# Notebook: an antibody Fv against a PemK/MazF family toxin

The surface in question is a patch of loop, strand and helix on a type II toxin-antitoxin system PemK/MazF family toxin from Sphingomonadales. The binder is an antibody Fv, a paired heavy and light variable domain. Every structure and every binding outcome here is computed, and none has been tested at the bench. Numbering runs sequentially along each chain.

Target sequence: MTVFEPGAIVHAPFPHVERAVIVRRPALILATFDTQDTGIGPLAWALMITNAARPAWRGDVLIPDAESIGLLIPSKVRTAKVTTIATGDAIRIGRLDGRVWTEVRSIVLDALDIC

Starting design, heavy and light chains: VH: EVQLVESGGGLVQPGGSLRLSCAASGFTSTAGVTHWVRQAPGKGLEWVASISTSYGKIYYADSVKGRFTISADTSKNTAYLQMNSLRAEDTAVYYCARGDSSLMLIDLAYWGQGTLVTVSS VL: DIQMTQSPSSLSASVGDRVTITCRASQSVDNRLAWYQQKPGKAPKLLIYSATGLQSGVPSRFSGSRSGTDFTLTISSLQPEDFATYYCQQLYSNPYTFGQGTKVEIK

A model of the two together, with the target as the first chain:
């Protein structure tokens, strides 16, 4: 069973927002859920990682060490784009720096109206 | 269809110069990293240089620093390797390679067919 | 610079054999390791990315694994088209060094 810690960066299938297709891309793991051998392996909530040069949305968070993580281009976390992935379809490529993770987590908690 | 095509190889005397080109087509973005990787006859792969137009960085292997210069022309979607002060040990097939921009990973998913550089008297 | 040491340098195997190739990094490279296959006269072909990810179009008999600084490429049942030279490459820090290669030959 593949389980990822919160803040892990994976390469995984992710829905394309403008087209009815799934593409493999970097994504940030928010949480992993054990499905207890239900025939569906463990699941995770993941945020989209995208080109930092795309027009800014509220809640975008820059990834300052993107090159050292193995990302081809300057990148950011788009906290407004979340999906569920099967962790069996995900490949670990790195993890977010703790300070950047804290910022992302804070934005997500604010969006959920928590504190 | 994604393609990388190297050109500019040939026979040159020691101390001479050549300029290699890596023309890219079929990529959805001109942003990215282009690498040069060489392989001497009967030998393994050796990374030579890279240029990232996205991060604004250039890197060289110690064996070529000061002699080789990598550059890119994003309007032509082409990278170049200017090789000066060539030595016999620079004899190799030179490949260019790039990551897959649609997947946003640096792993070298695309390779050209290579161009032969022979440095001989 | 990070040195990548492959073993063995060469091996002989029969069709159907399980083949294991090892690559050791001189320091931590996280998961930033790729495996390539190269046939004579051809450019390298990416097989495995980020230590364990199977590249699109690569048969499922190929797999990669990591234990610390030790990385393994496994071919579960060798096929005639798998006789080639295999290289690892670290993509953690420049210079992005390759292992010296492992030649897989028919027995």
């Amino acid at each position: 069973m593949t389980v990822f810690e919160p803040g892990a960066i994976v390469h995984a299938p992710f829905p394309h927002v403008e087209r009815a297709v799934i593409v493999r891309r970097p994504a940030l793991i928010l949480a992993t859920f054990d499905t207890q051998d239900t025939g569906i392996g463990p699941l995770a909530w993941a945020l989209m990682i995208t080109n930092a040069a795309r027009p800014a949305w509220r809640g975008d968070v820059l990834i300052p060490d993107a090159e050292s993580i193995g990302l081809l281009i300057p990148s950011k976390v788009r906290t407004a784009k979340v999906t569920t992935i099967a962790t069996g379809d995900a490949i670990r490529i790195g993890r977010l720096d703790g300070r950047v993770w804290t910022e992302v987590r804070s934005i997500v908690l604010d969006a959920l109206d928590i504190c | 269809e994604v393609q990388l095509v190297e050109s500019g190889g040939g026979l040159v005397q020691p101390g001479g110069s050549l300029r290699l080109s890596c023309a890219a087509s079929g990529f959805t973005s001109t942003a990215g990293v282009t690498h040069w990787v060489r392989q001497a006859p009967g030998k393994g792969l050796e990374w030579v240089a890279s240029i990232s137009t996205s991060y604004g960085k250039i890197y060289y292997a110690d064996s070529v620093k000061g002699r080789f210069t990598i550059s890119a022309d994003t309007s032509k979607n082409t990278a170049y390797l200017q090789m000066n002060s060539l030595r016999a040990e620079d004899t190799a097939v030179y490949y260019c390679a790039r990551g897959d921009s649609s997947l946003m990973l640096i792993d070298l998913a695309y390779w050209g067919q290579g161009t032969l550089v022979t440095v001989s008297s | 610079d990070i040195q990548m040491t492959q073993s063995p340098s060469s091996l002989s195997a029969s069709v159907g054999d399980r083949v294991t190739i090892t690559c050791r990094a001189s320091q931590s490279v996280d998961n930033r390791l790729a495996w390539y296959q190269q046939k004579p006269g051809k450019a390298p072909k990416l097989l495995i990315y980020s230590a364990t990810g199977l590249q699109s179009g690569v048969p499922s008999r190929f797999s990669g694994s990591r234990s610390g600084t030790d990385f393994t490429l496994t071919i579960s049942s060798l096929q005639p088209e798998d006789f080639a030279t295999y290289y690892c490459q670290q993509l953690y820090s420049n210079p992005y060094t390759f292992g010296q290669g492992t030649k897989v030959e028919i027995k």

The center of the patch is a greasy target loop, G70 to P74, flanked by acidic E67 on one side and by H11, I93 and basic R92 on the other. In the starting model, heavy Y55 lies across A66, E67, L72, I73 and P74, and heavy K57 forms a salt bridge with E67. The heavy CDR-H3 residues L103 to I106 cover H11, P26 and the loop. Light R32 and Y49 hold the S68–I69 and H11–I91 edges. This design is the first reference.

## Round 1: light R32Y

The R32Y variant, a change in CDR-L1, is weighed against the reference, and its predicted binding is far worse. R32 hydrogen-bonds to the backbone of target S68, I69 and I93 and packs against I69 and G70. Y32 keeps the I69 and I93 bonds but loses S68 and G70. Perhaps a bulky ring suits this spot less than a flexible polar chain, though the contacts alone do not explain so large a drop. R32 stays.

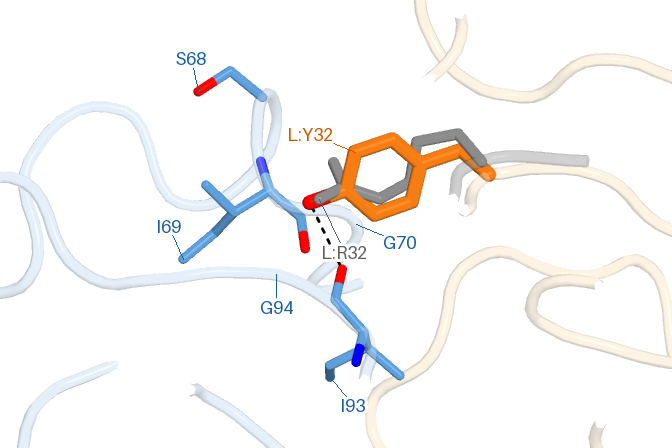
Light R32Y beside target S68, I69, G70, I93 and G94, with the old side chain gray, the new one orange and the target's residues blue. Only one of the repeated predictions is pictured each time, with dashes for its possible hydrogen bonds; the discussion ignores those that don't recur across predictions.

## Round 2: heavy A31D

With A31D, in CDR-H1, predicted binding improves over the reference. The new acid touches the target only lightly, at N51 and I73, where the alanine grazed I73 alone. Elsewhere, heavy K57 now packs on E67 as well, while light R32 loses its bond to the I69 backbone. These small shifts do not clearly explain the gain. D31 enters the reference.

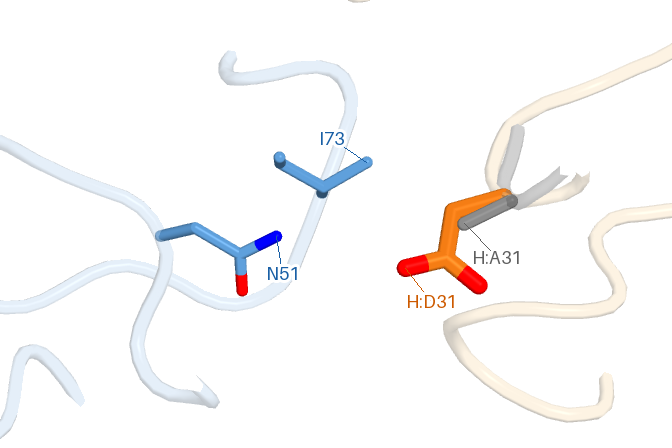
Heavy A31D beside target N51 and I73.

## Round 3: heavy S54V

In terms of binding the target, S54V in CDR-H2 presumably makes the binder inferior to the reference. Serine and valine both pack on target I73 and P74, so the greasier side chain gains no new partner. The one recorded loss is the packing of heavy K57 on E67. Valine gives up serine's polarity, which may matter at this edge, but the contacts offer little proof. S54 stays.

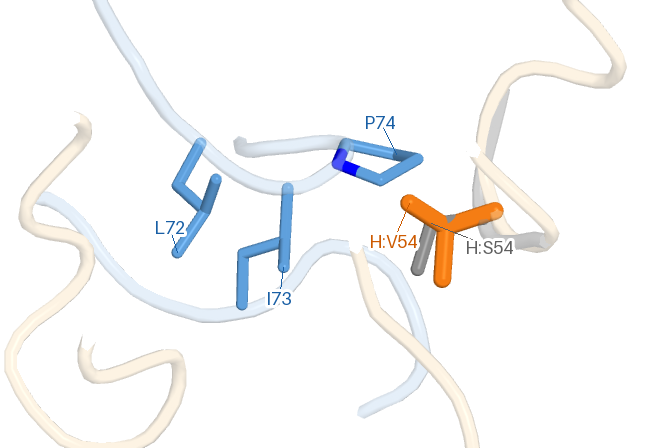
Heavy S54V beside target L72, I73 and P74.

## Round 4: heavy G99D

The G99D variant, at the start of CDR-H3, is compared with the reference, and its binding is predicted to be better. G99 merely grazes target L72; D99 packs on it. Around it, heavy Y59 gains a hydrogen bond to E67, heavy I106 regains a backbone-to-backbone bond with G70, and light D30 forms a salt bridge with R92. Packing by S54 on P74 and by K57 on E67 is lost. A negative charge may suit a target surface with several arginines, although D99 has no direct charged partner in the model. D99 joins D31 in the reference.

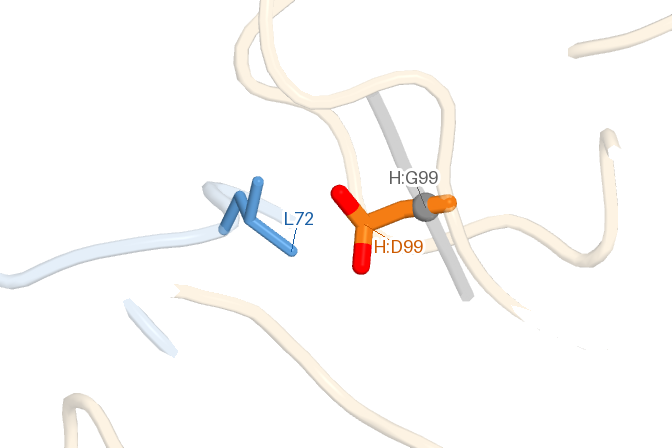
Heavy G99D beside target L72.

## Round 5: heavy L103I, heavy M104G and light T52I

With these three changes together, two in CDR-H3 and one in CDR-L2, predicted binding deteriorates against the reference. I103 keeps both the packing on H11 and the backbone bond to it. I52 gains packing on I91, which T52 hardly reaches. G104 keeps its backbone pairing with L72 but loses the methionine's packing on P26, T50 and I73. That lost greasy surface is a plausible cause, but the round cannot separate the three changes. All are dropped.

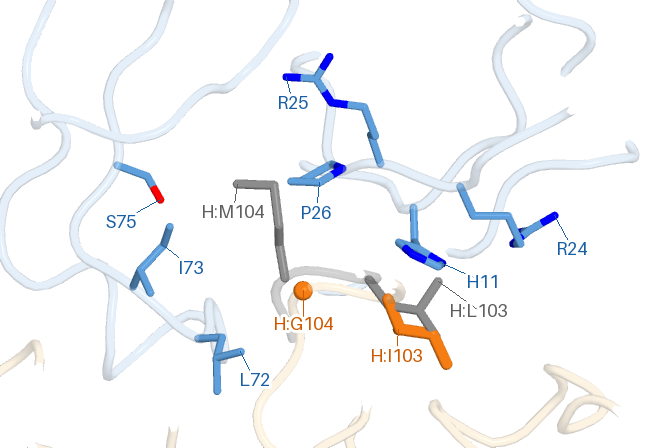
Heavy M104G and L103I beside target H11, R24, R25, P26, L72, I73 and S75.

## Round 6: heavy L105D

In terms of binding the target, L105D in CDR-H3 is expected to leave the binder far inferior to the reference. L105 packs on H11 and I93. The model gives no reliable placement for the aspartate variant, so its new contacts cannot be read. The likely problem is a charged side chain where a greasy one had met I93. L105 stays.

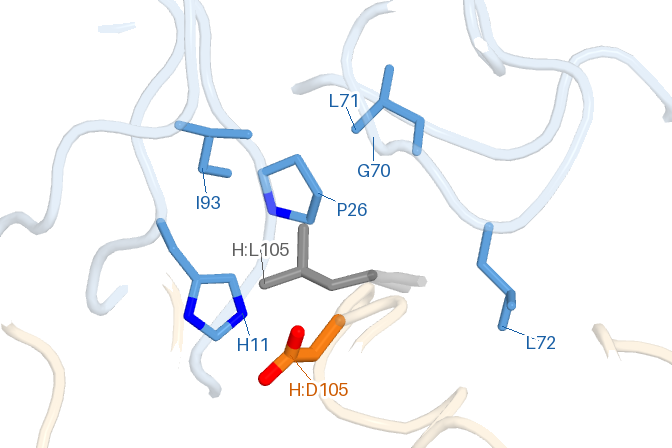
Heavy L105D, laid onto the earlier design's pose, beside target H11, P26, G70, L71, L72 and I93.

## Round 7: light R32Q

The R32Q variant returns to the CDR-L1 position of round 1, and its predicted binding is about equivalent to the reference. In the current reference, R32 bonds to the S68 backbone and packs on I69. Q32 keeps the packing and bonds instead to the backbone of I69 and I93. Glutamine is uncharged but still polar and flexible, which may be enough here. Heavy V33 loses its packing on L72, while light N31 gains contacts with R92 and I93. With no clear gain, the reference keeps R32.

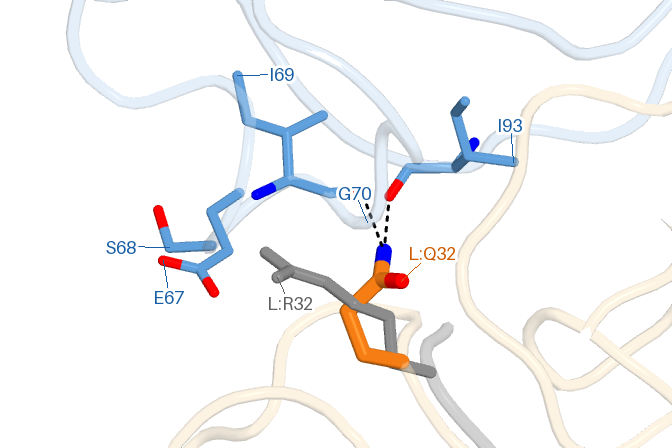
Light R32Q beside target E67, S68, I69, G70 and I93.

## Round 8: heavy Y55R

With Y55R, in CDR-H2, predicted binding falls far below the reference. Y55 packs on A66, E67, L72, I73 and P74 and bonds to the backbone of E67, L71 and I73. R55 still makes three backbone bonds, to L71, L72 and I73, but no longer packs on L72. Its positive charge sits beside acidic E67, yet that does not rescue it. The loss of a broad aromatic face over the greasy loop is the likelier reason. Y55 stays.

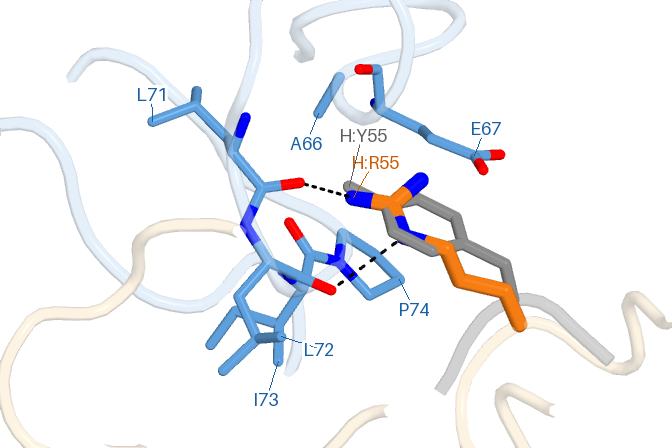
Heavy Y55R beside target A66, E67, L71, L72, I73 and P74.

## Round 9: light R32I

In terms of binding the target, R32I presumably makes the binder inferior to the reference. I32 still packs on I69 but cannot make the side-chain bond that R32 makes to the S68 backbone. The neighboring light D30 also loses its salt bridge with R92. Losing a polar group beside exposed target backbone probably costs binding. R32 remains.

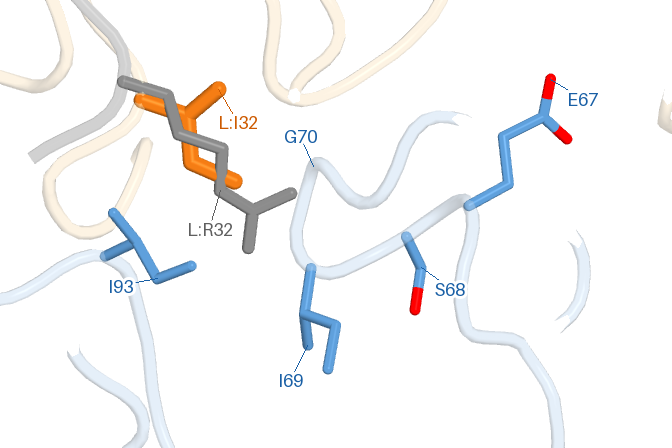
Light R32I beside target E67, S68, I69, G70 and I93.

## Round 10: heavy M104L, heavy L105S and light Y49W

The variant carrying these three changes, two in CDR-H3 and one in the light framework, is set against the reference, and its binding is predicted to be far worse. L104 keeps P26 and the backbone pairing with L72 but loses T50 and I73. S105 only grazes H11, G70 and L72, where L105 had packed on H11 and I93. W49 packs on H11, R24 and I91 but gives up tyrosine's hydrogen bond to H11. Lost greasy contact in CDR-H3 may contribute, but no single change can be blamed. None is kept.

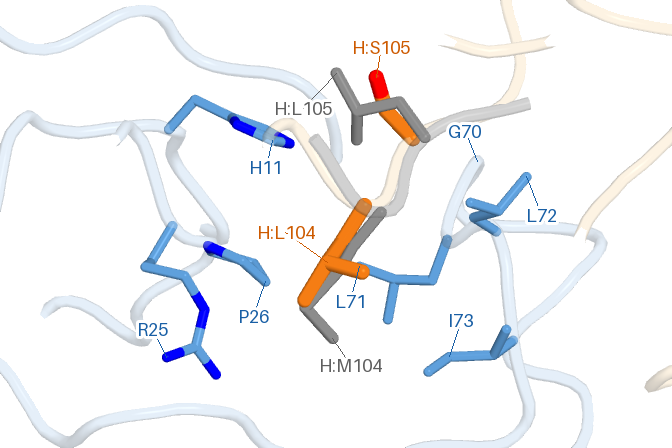
Heavy M104L and L105S beside target H11, R25, P26, G70, L71, L72 and I73.

## Round 11: heavy D99K

With D99K, predicted binding drops far below the reference. K99 packs on L72 just as D99 does, so direct contact is not the difference. Heavy Y59 loses its bond to E67, and heavy L103 loses both its packing on H11 and its backbone bond there. Reversing the charge near an arginine-bearing surface is a reasonable suspect, in keeping with round 4. D99 stays.

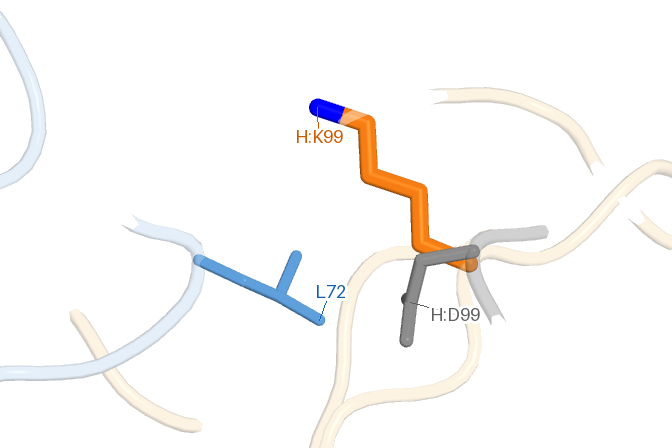
Heavy D99K beside target L72.

## Round 12: heavy S54K

In terms of binding the target, S54K is expected to put the binder on par with the reference. Both side chains pack on I73. Light N31 gains bonds to R92 and packing on I93, while heavy M104 loses T50 and I73. Lysine's long polar chain seems tolerated at this CDR-H2 position without adding anything clear. S54 is kept.

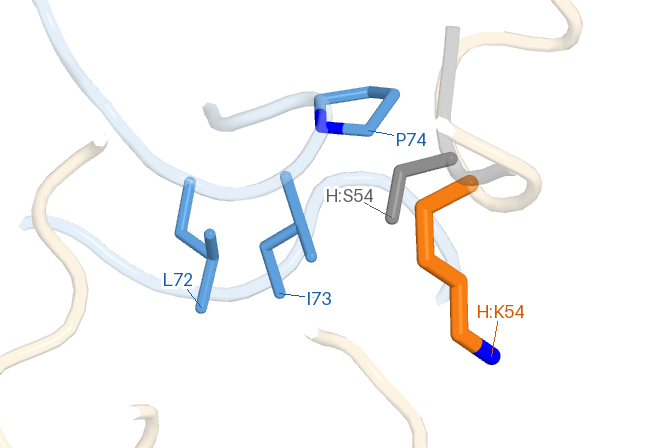
Heavy S54K beside target L72, I73 and P74.

## Round 13: heavy D107L, light R32Q and light Y96K

The variant combining these changes, in CDR-H3, CDR-L1 and CDR-L3, is judged against the reference, and its predicted binding is better. Q32 bonds to the backbone of S68 and I69. Neither position 107 nor position 96 has a steady target contact before or after. Light N31 gains R92 and I93, while heavy V33 loses L72 and M104 loses T50 and I73. R32Q alone was neutral in round 7, so the gain probably needs D107L, Y96K or the combination; the contacts do not say which. All three changes enter the reference.

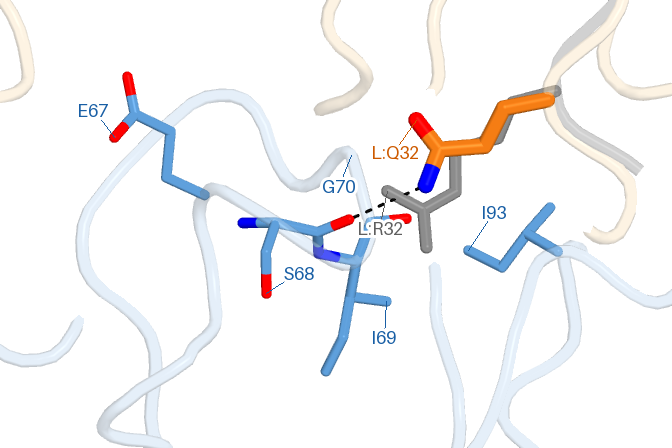
Light R32Q beside target E67, S68, I69, G70 and I93.

## Round 14: light Y49E

With Y49E, in the light framework, predicted binding falls far below the reference. Y49 bonds to H11 and R24 and packs on H11 and I91. E49 keeps the H11 bond and the I91 packing but loses the R24 bond and the packing on H11. An acid beside a basic residue looks attractive on paper, yet the lost aromatic surface may cost more. Y49 stays.

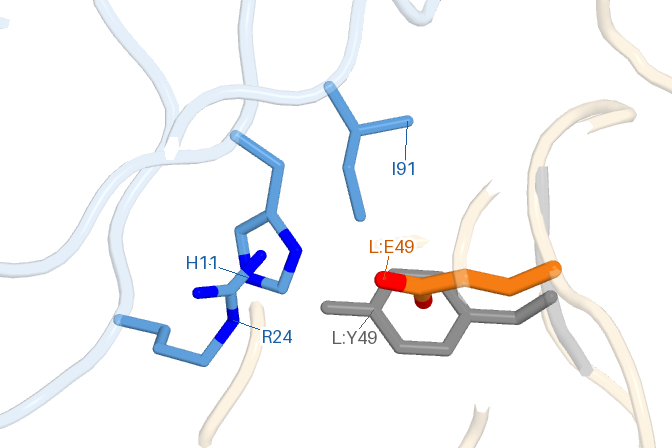
Light Y49E beside target H11, R24 and I91.

## Round 15: heavy Y55F

In terms of binding the target, Y55F presumably leaves the binder on par with the reference. F55 packs on the same five residues, A66, E67, L72, I73 and P74, but loses all three side-chain bonds to the backbone of E67, L71 and I73. The ring's packing therefore appears to matter more than the hydroxyl. Y55 is retained.

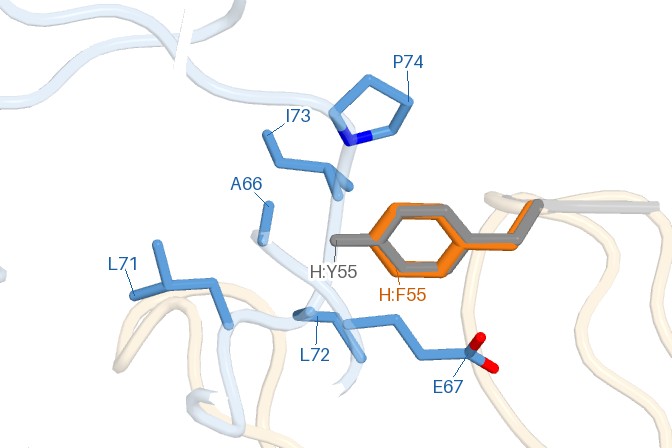
Heavy Y55F beside target A66, E67, L71, L72, I73 and P74.

## The design that stands

The best design is the reference set in round 13, carrying heavy A31D, G99D and D107L with light R32Q and Y96K. Its predicted binding is far better than the starting design's.

Final design, heavy and light chains: VH: EVQLVESGGGLVQPGGSLRLSCAASGFTSTDGVTHWVRQAPGKGLEWVASISTSYGKIYYADSVKGRFTISADTSKNTAYLQMNSLRAEDTAVYYCARDDSSLMLILLAYWGQGTLVTVSS VL: DIQMTQSPSSLSASVGDRVTITCRASQSVDNQLAWYQQKPGKAPKLLIYSATGLQSGVPSRFSGSRSGTDFTLTISSLQPEDFATYYCQQLYSNPKTFGQGTKVEIK

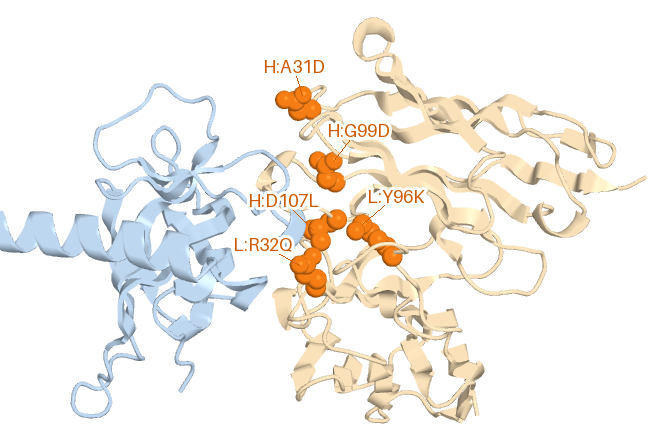
The whole final complex, target pale blue and binder pale orange, with the side chains that differ from the start as orange spheres.

## What this target wants from a binder

The predictions favor an aromatic ring at heavy 55, lying over the A66–P74 stretch: phenylalanine matches tyrosine there, while arginine fails badly. They favor a greasy residue at heavy 105 against H11 and I93, since aspartate is strongly disfavored and serine appears only in a failing combination. Methionine at heavy 104 looks worth keeping, but its replacements were tested only alongside other changes.

At heavy 99, an acid is preferred to glycine and far preferred to lysine. Heavy 54 accepts serine or lysine but not valine. At light 32, a flexible polar side chain, arginine or glutamine, is favored over isoleucine and especially tyrosine. Light 49 is best left as tyrosine: glutamate is far worse, and tryptophan's own effect is unresolved.

Aspartate at heavy 31 helps for reasons the contacts leave unclear, and the benefit of changing heavy 107 and light 96 cannot be divided between them. One possible weak spot remains: light R66 sits near target R92, placing like charges close together. The main things to avoid are charge in the greasy CDR-H3 contact at 105, loss of the ring at heavy 55, and the assumption that a charge opposite its counterpart will make up for lost packing.